# Editing a minibinder against a DUF433 protein

The target is a DUF433 domain-containing protein from an Acidimicrobiaceae bacterium: MADRWNRVTLKHMTQTVVPERECTSGVDARLCDGIYSFPQAAAIVGRGDRATPQQLRRWLAVIVSPTGGPHRIETISFLDLVSLETVRRLRDQGTSLQKVRKVLEALRVAEPTVTRPLAHRSFFTDGVGVWADFADQTEELVGRYPKQLALRDAVRVFADEIRFVDDTANAWDISPWVNIDPVVCFGAPIVRGTRIPATTIIANLAVATENEVAEWYELSVSQVRGVAEFTR

The starting binder has 82 residues: MGRRGRRRERRRIEREKKKLKKKIFALGEEIERLAKELGVSQKFINRLKPNMKDAKQDLPLIILEWMYETLQLQLKILKEAQ

Backbone model:
Amino acid sequence: MADRWNRVTLKHMTQTVVPERECTSGVDARLCDGIYSFPQAAAIVGRGDRATPQQLRRWLAVIVSPTGGPHRIETISFLDLVSLETVRRLRDQGTSLQKVRKVLEALRVAEPTVTRPLAHRSFFTDGVGVWADFADQTEELVGRYPKQLALRDAVRVFADEIRFVDDTANAWDISPWVNIDPVVCFGAPIVRGTRIPATTIIANLAVATENEVAEWYELSVSQVRGVAEFTR
Amino acid sequence: MGRRGRRRERRRIEREKKKLKKKIFALGEEIERLAKELGVSQKFINRLKPNMKDAKQDLPLIILEWMYETLQLQLKILKEAQ
């Protein structure tokens, strides 16, 4: 049964030859790192009122310069995008931005070669332990143990969405139906397993039914519905 | 709405479609120009574009604007590194 389903899945994908990833030359390497405007990042991390643009600006400043003053930042890499989502999830669990800043400082001392710790596998395995130590020193809430457990679960769930290559975030399965990969469709959210932009599906749903859009793009109704849910 | 009202509405819709097609084409030309200015390889651009095998229709303007904005940001980064 799994083999038959895999054969059906491969059949749907045989029309798409995934090009070799070539990220070794200068300009191409930069594009492979992902380049997002602030509005583009807000459309992903801030979708559905999950965060305001002002919050994203504050968080990005901490991610890129946790010990320095504000910087004028106008571009966001894919690692920055993942780092912003890590911060958003930590903030959802009640973590202050000041504490995020302290954790980043500690992680950079511990692993000085890791430029974006919040998008690195070591944070999702070992860095949560460093975080727990800081939380124990500075936080009292309805028992620190329940907060630490919720924080670990949130980080574990997010880590499962990230595809790591050489311990660094390389793509993000942001939902069961939507993927973000900086080397596909200019890093725009896509229908998972395709090169069809999520925004293309959403735009067509304004003038057509889910069944019609599914037929037009040779997708299942579940895929179309899942993309629609992604933007809420 | 009478026959003349429907014809007038149809002509309005066709003019808007023509305007949209002109915008899409112009934006596509700007994307190609920026890619050349940046020295981005054609092989890499082809990998970044939506896969036409998976799409049976024209790209919507929104994704072209996404692509254009990304290339403009890359150019800005390159200029600021000088």

The site combines the target's V183–P189 loop, its R195–T200 stretch and a helical patch around D28 and L31. The binder covers it mainly with helices 2 and 3, setting its W66 among the target's Y36, Q40, I44 and F186–P189.

All structures and outcomes here are computed, not measured. Each step edits the binder and compares the result with the parent, the best design so far.

## Helix 2 and the target's loops

From what the model says, the first step, P50A, likely diminishes binding. The binder's P50 rests against the target's C185 and P197, and with alanine there is no reliable docking prediction. This starting arrangement may depend on the proline ring's fit.

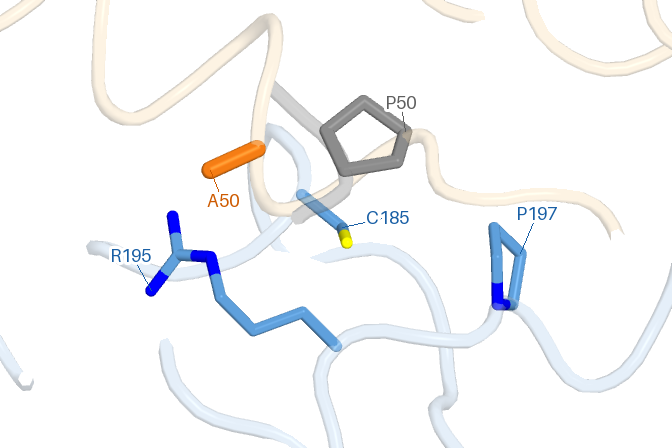
P50A laid onto the parent's pose by target C185, R195 and P197, with the old side chain gray, the new one orange and target residues blue. Each close-up shows one of several predicted models, with close polar atoms joined by dashes; the description keeps to bonds found in a majority of the models.

Applied to the parent, D54K/P60V is predicted to strongly disfavor binding. D54 in helix 2 lies against target I196, and P60 in the following loop against target T200. The variant cannot be placed with confidence, so the charge reversal and the lost proline both remain suspects.

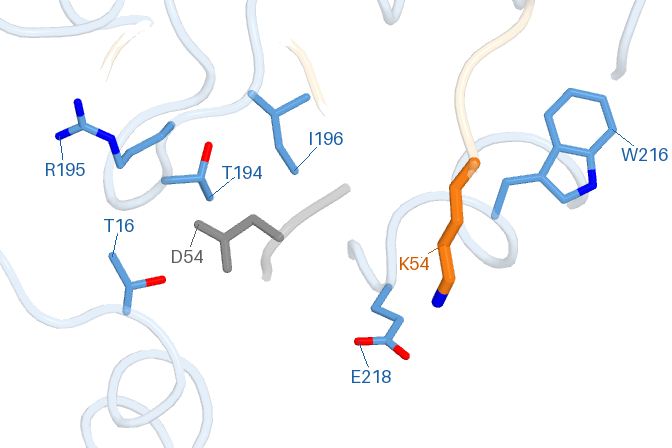
D54K laid onto the parent's pose near target T194, R195 and I196.

Relative to the parent, R47Y makes the modelled interaction neither stronger nor weaker. Tyrosine gives up a hydrogen bond to the target's E20 backbone and leans on its P19 and V183, apparently an even trade. The binder's backbone still bonds to target R195.

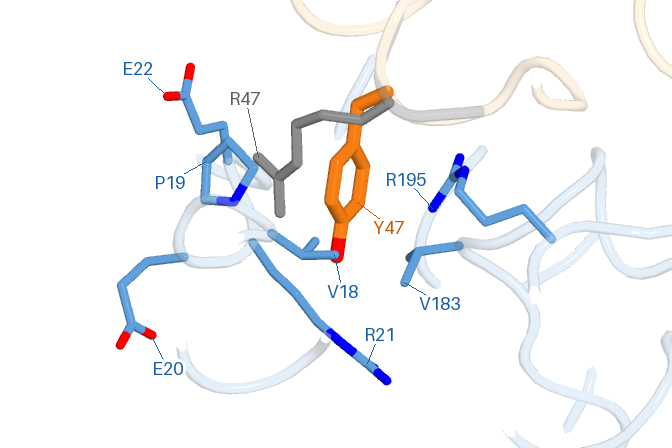
R47Y near target P19, E20, V183 and R195.

Variant R47H/I62E behaves as a greatly improved binder in the prediction and becomes the parent. H47 settles against target V183, while E62 in helix 3 only grazes target T199, where isoleucine was packed. The binder shifts: its L48 loses contacts with the target's loop, its N51 bonds to the C185 backbone, and its D54 forms a salt bridge with target R195. This step cannot divide the credit between the edits.

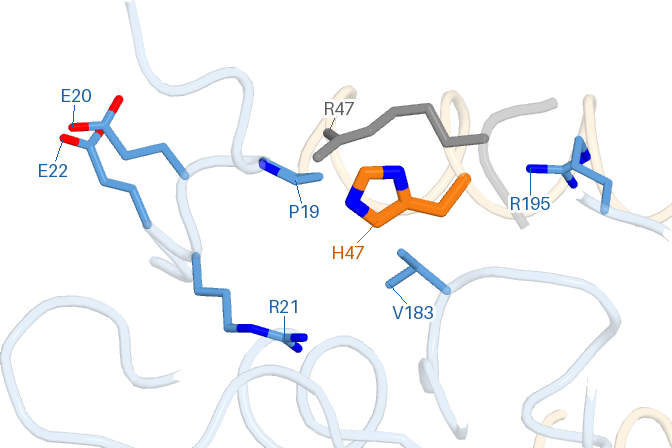
R47H near target E20, R21, V183 and R195.

## Helix 3 and the binder's loops

With Q74R/I77L on the binder, predicted binding is flat against the parent. In helix 3, R74 keeps target L31 and trades I35 for F186. L77 retains the target's R30, L31 and I35 and adds D28 and T75, suggesting that this patch accepts more than one hydrophobic shape.

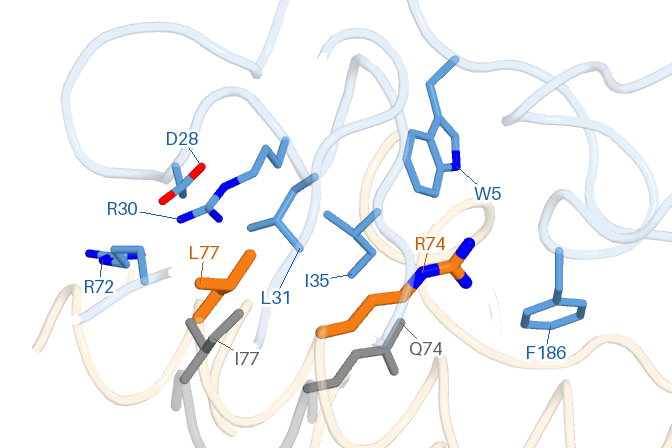
Q74R and I77L near target R30, L31, I35 and F186.

The model says L59I/E80D likely diminishes binding. The pose changes, and loop residue 59 moves from target P197 to M13. Near the end of helix 3, E80's salt bridge to target R30 disappears, perhaps because aspartate is too short. Either edit could be responsible.

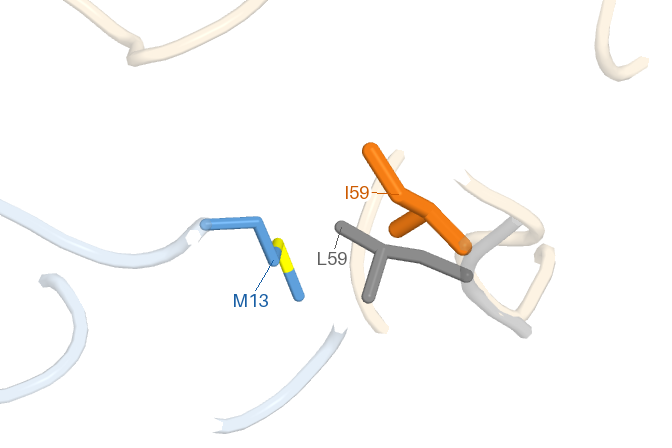
L59I by target M13, with the old binder laid onto the new pose.

Applied to the parent, S41D/E62K sharply disfavors binding in the model. The binder's S41, in the loop before helix 2, makes a backbone hydrogen bond to target D28. Aspartate puts a like charge beside that residue, and the binder repositions. Repulsion is plausible, but the charge reversal at 62, still only skimming target T199, could also be costly.

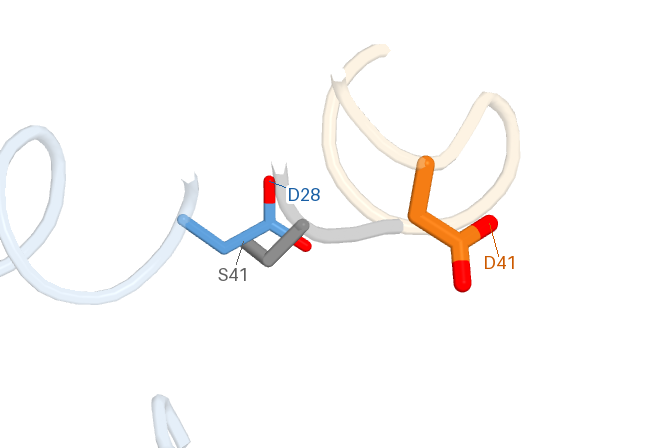
S41D by target D28, with the old binder laid onto the new pose.

F44G/N51A makes the computed interaction neither stronger nor weaker than the parent's. In helix 2, glycine loses most of F44's contact with target L31. Alanine still touches target F186 but gives up N51's hydrogen bonds to R195 and the loop backbone. The contacts do not explain why these losses are tolerated.

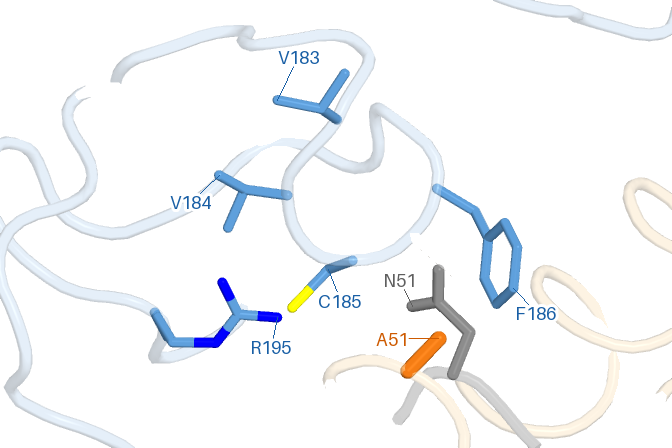
N51A near target V183, C185, F186 and R195.

Variant L59M/M67R is predicted to be a severely compromised binder. M59 finds no lasting partner in place of target P197, R67 in helix 3 stays against target F186, and the pose shifts. A charge on this hydrophobic surface may be costly, though the two edits are not separated.

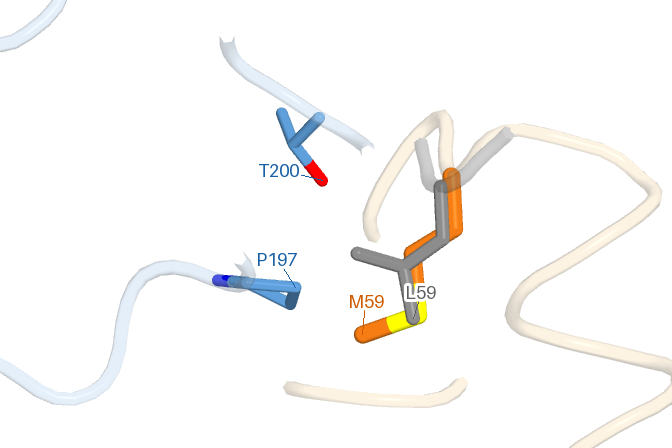
L59M near target P197 and T200.

With E62V alone, predicted binding is far down against the parent. Valine packs against target T199 more than glutamate does, yet the binder moves and its H47 leaves target V183. Since the designs with isoleucine or lysine here also fare poorly, glutamate's negative charge may favor the parent's pose. Direct contacts do not show how.

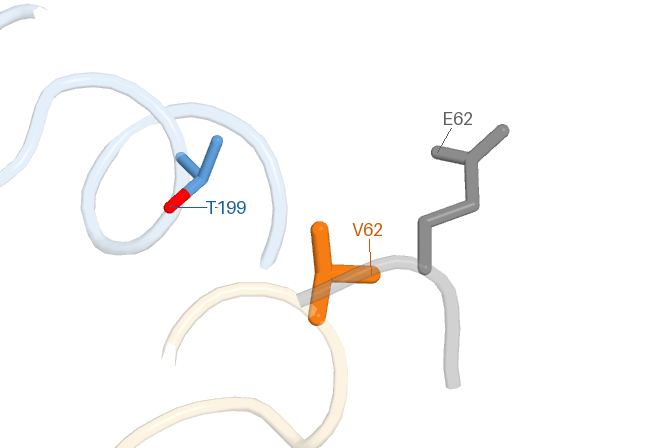
E62V beside target T199.

## Around the target's T199 and R195

From what the model says, I63D likely enhances binding, and it is carried forward. Like isoleucine, aspartate at this helix 3 position sits against target P197 and T199. It also hydrogen-bonds to the target's T199 and T200, including the T200 backbone, so a carboxylate seems to satisfy polar groups that a hydrocarbon can only cover. Elsewhere, the binder's K53 and D54 reach target H12.

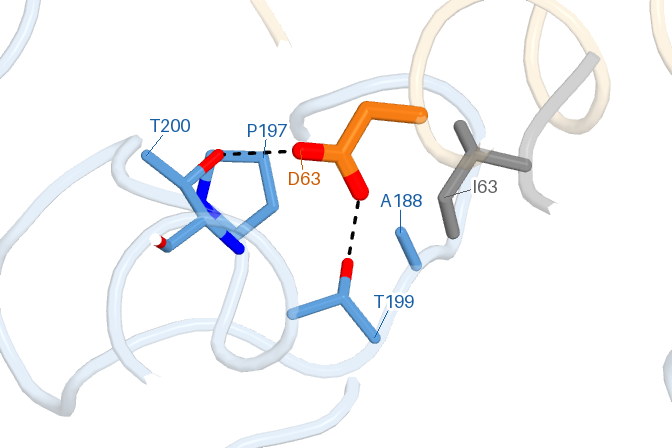
I63D near target P197, T199 and T200.

Applied to the new parent, H47Q/P50K is binding-neutral in the model. Q47 keeps target V183 but loses histidine's contacts with E20 and R21. The binder's P50 now only brushes the target, as does K50, which may explain why proline is replaceable in this pose.

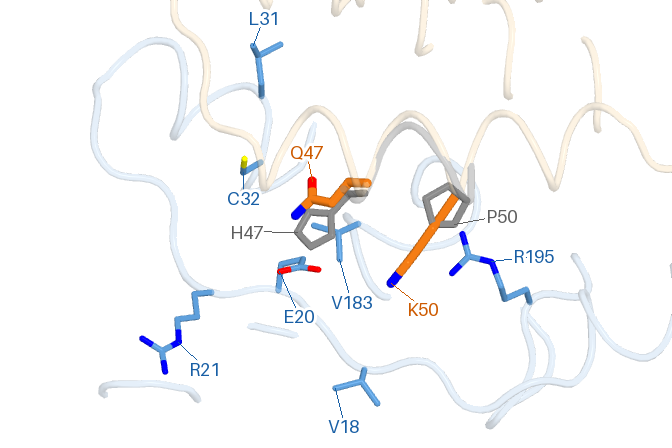
H47Q and P50K near target E20, R21, V183 and R195.

Relative to the parent, P50D/N51F leaves the predicted interaction about as strong. D50 hardly reaches target R195. F51 lies on target C185 and F186 without asparagine's hydrogen bonds, another sign that those bonds are dispensable.

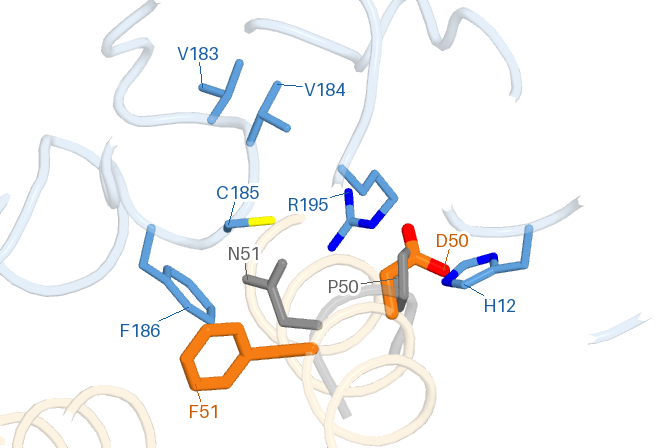
P50D and N51F near target C185, F186 and R195.

Variant K43E/D63E behaves as the parent's equal in the model. Residue 43 in helix 2 moves from target E22 to C32. E63 loses the bonds to target T200 but keeps one to T199, so a longer carboxylate appears workable.

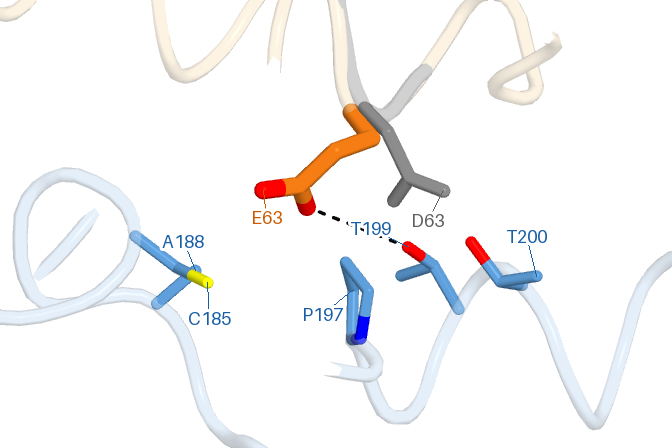
D63E near target P197, T199 and T200.

## The rim and the W66 patch

With I77V on the binder, computed binding is flat. The smaller valine lets go of target I35 but still covers R30 and L31, which appears to be enough.

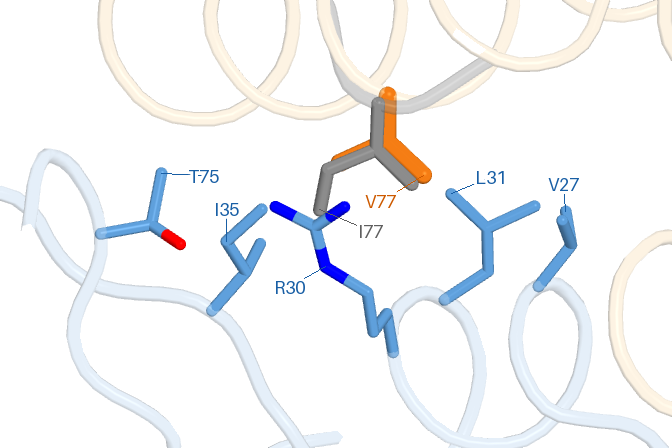
I77V near target R30, L31 and I35.

The model says K43H likely has no effect on binding. Histidine touches target C32 instead of E22, suggesting that lysine's contact with that acidic residue contributes little.

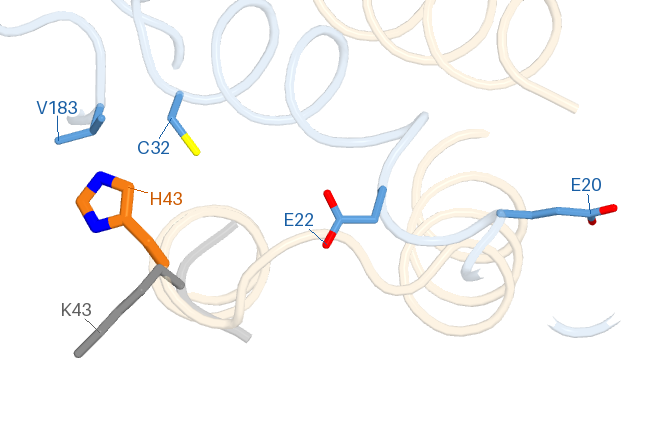
K43H near target E22 and C32.

Applied to the parent, H47E/W66M is predicted to disfavor binding heavily. Tryptophan spans the target's Y36, Q40, I44 and F186–P189 and hydrogen-bonds to the F186 backbone. In the shifted pose, methionine touches only target P39, while E47 gains a salt bridge to target R195. Losing the large ring is the likelier cause, although neither edit is tested alone.

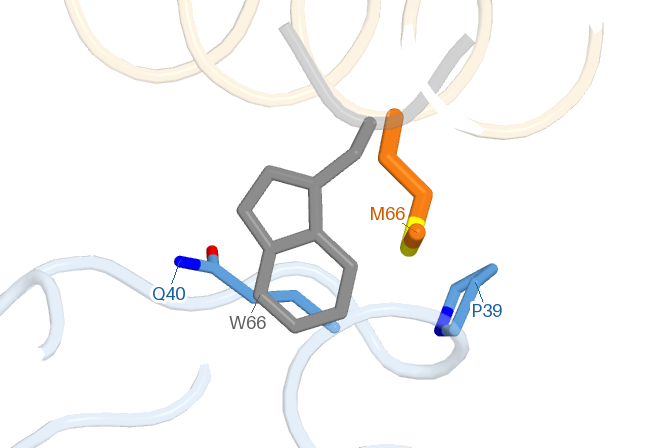
W66M by target P39 and Q40, with the old binder laid onto the new pose.

Relative to the parent, K43E makes the modelled interaction neither stronger nor weaker. Glutamate adds hydrogen bonds to the backbone of target E22 and C23 and contacts with R21 and C32, but extra contacts at this edge bring no evident gain.

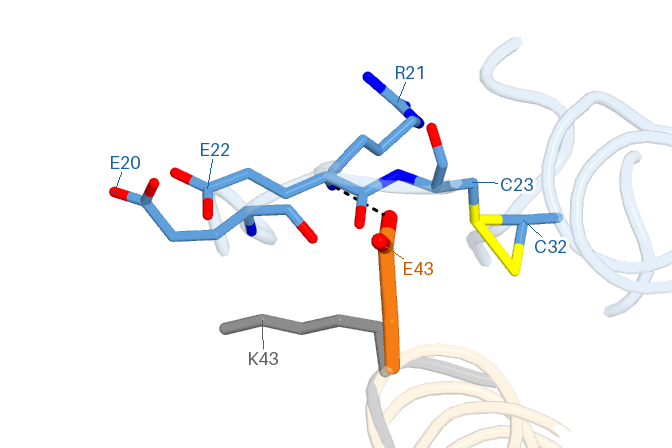
K43E near target R21, E22, C23 and C32.

## What the target wants

The best design carries R47H/I62E/I63D: MGRRGRRRERRRIEREKKKLKKKIFALGEEIERLAKELGVSQKFINHLKPNMKDAKQDLPLEDLEWMYETLQLQLKILKEAQ

Its interface is modelled with confidence, and it is predicted to bind far better than the start.

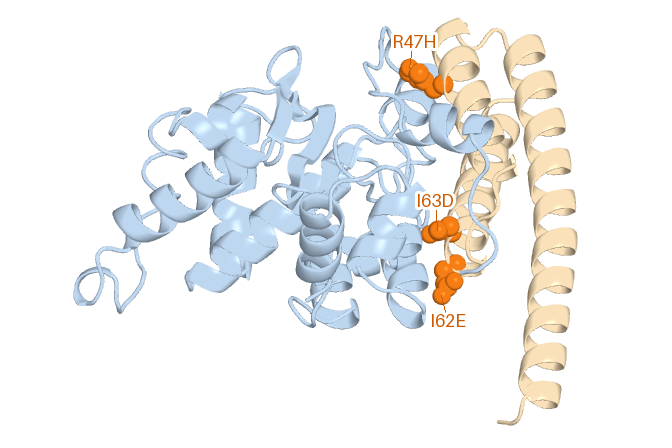
The final complex, with the target pale blue, the binder pale orange and side chains that differ from the start as orange spheres.

The predictions favor acidic residues early in the binder's helix 3. Position 62 does best with glutamate despite little direct contact, and 63 with a carboxylate that can hydrogen-bond to target T199. The large aromatic W66 appears to anchor the interface, with the binder's M67, T70 and L71 gathered on target F186. The best design also keeps salt bridges from binder D54 to target R195 and from binder E80 to target R30, though neither is tested in isolation.

There is more freedom elsewhere on the binder. Position 77 accepts isoleucine, leucine or valine against target L31, and 47 works with histidine or glutamine against target V183. Positions 43, 44 and 51 tolerate varied side chains, as does 50 once the pose has shifted.

The predictions argue most directly against valine at binder position 62 and a return to isoleucine at 63. From paired edits, they also suggest avoiding an acid facing target D28, a positive charge at binder positions 54, 62 or 67, and replacements for the binder's L59, P60 or W66.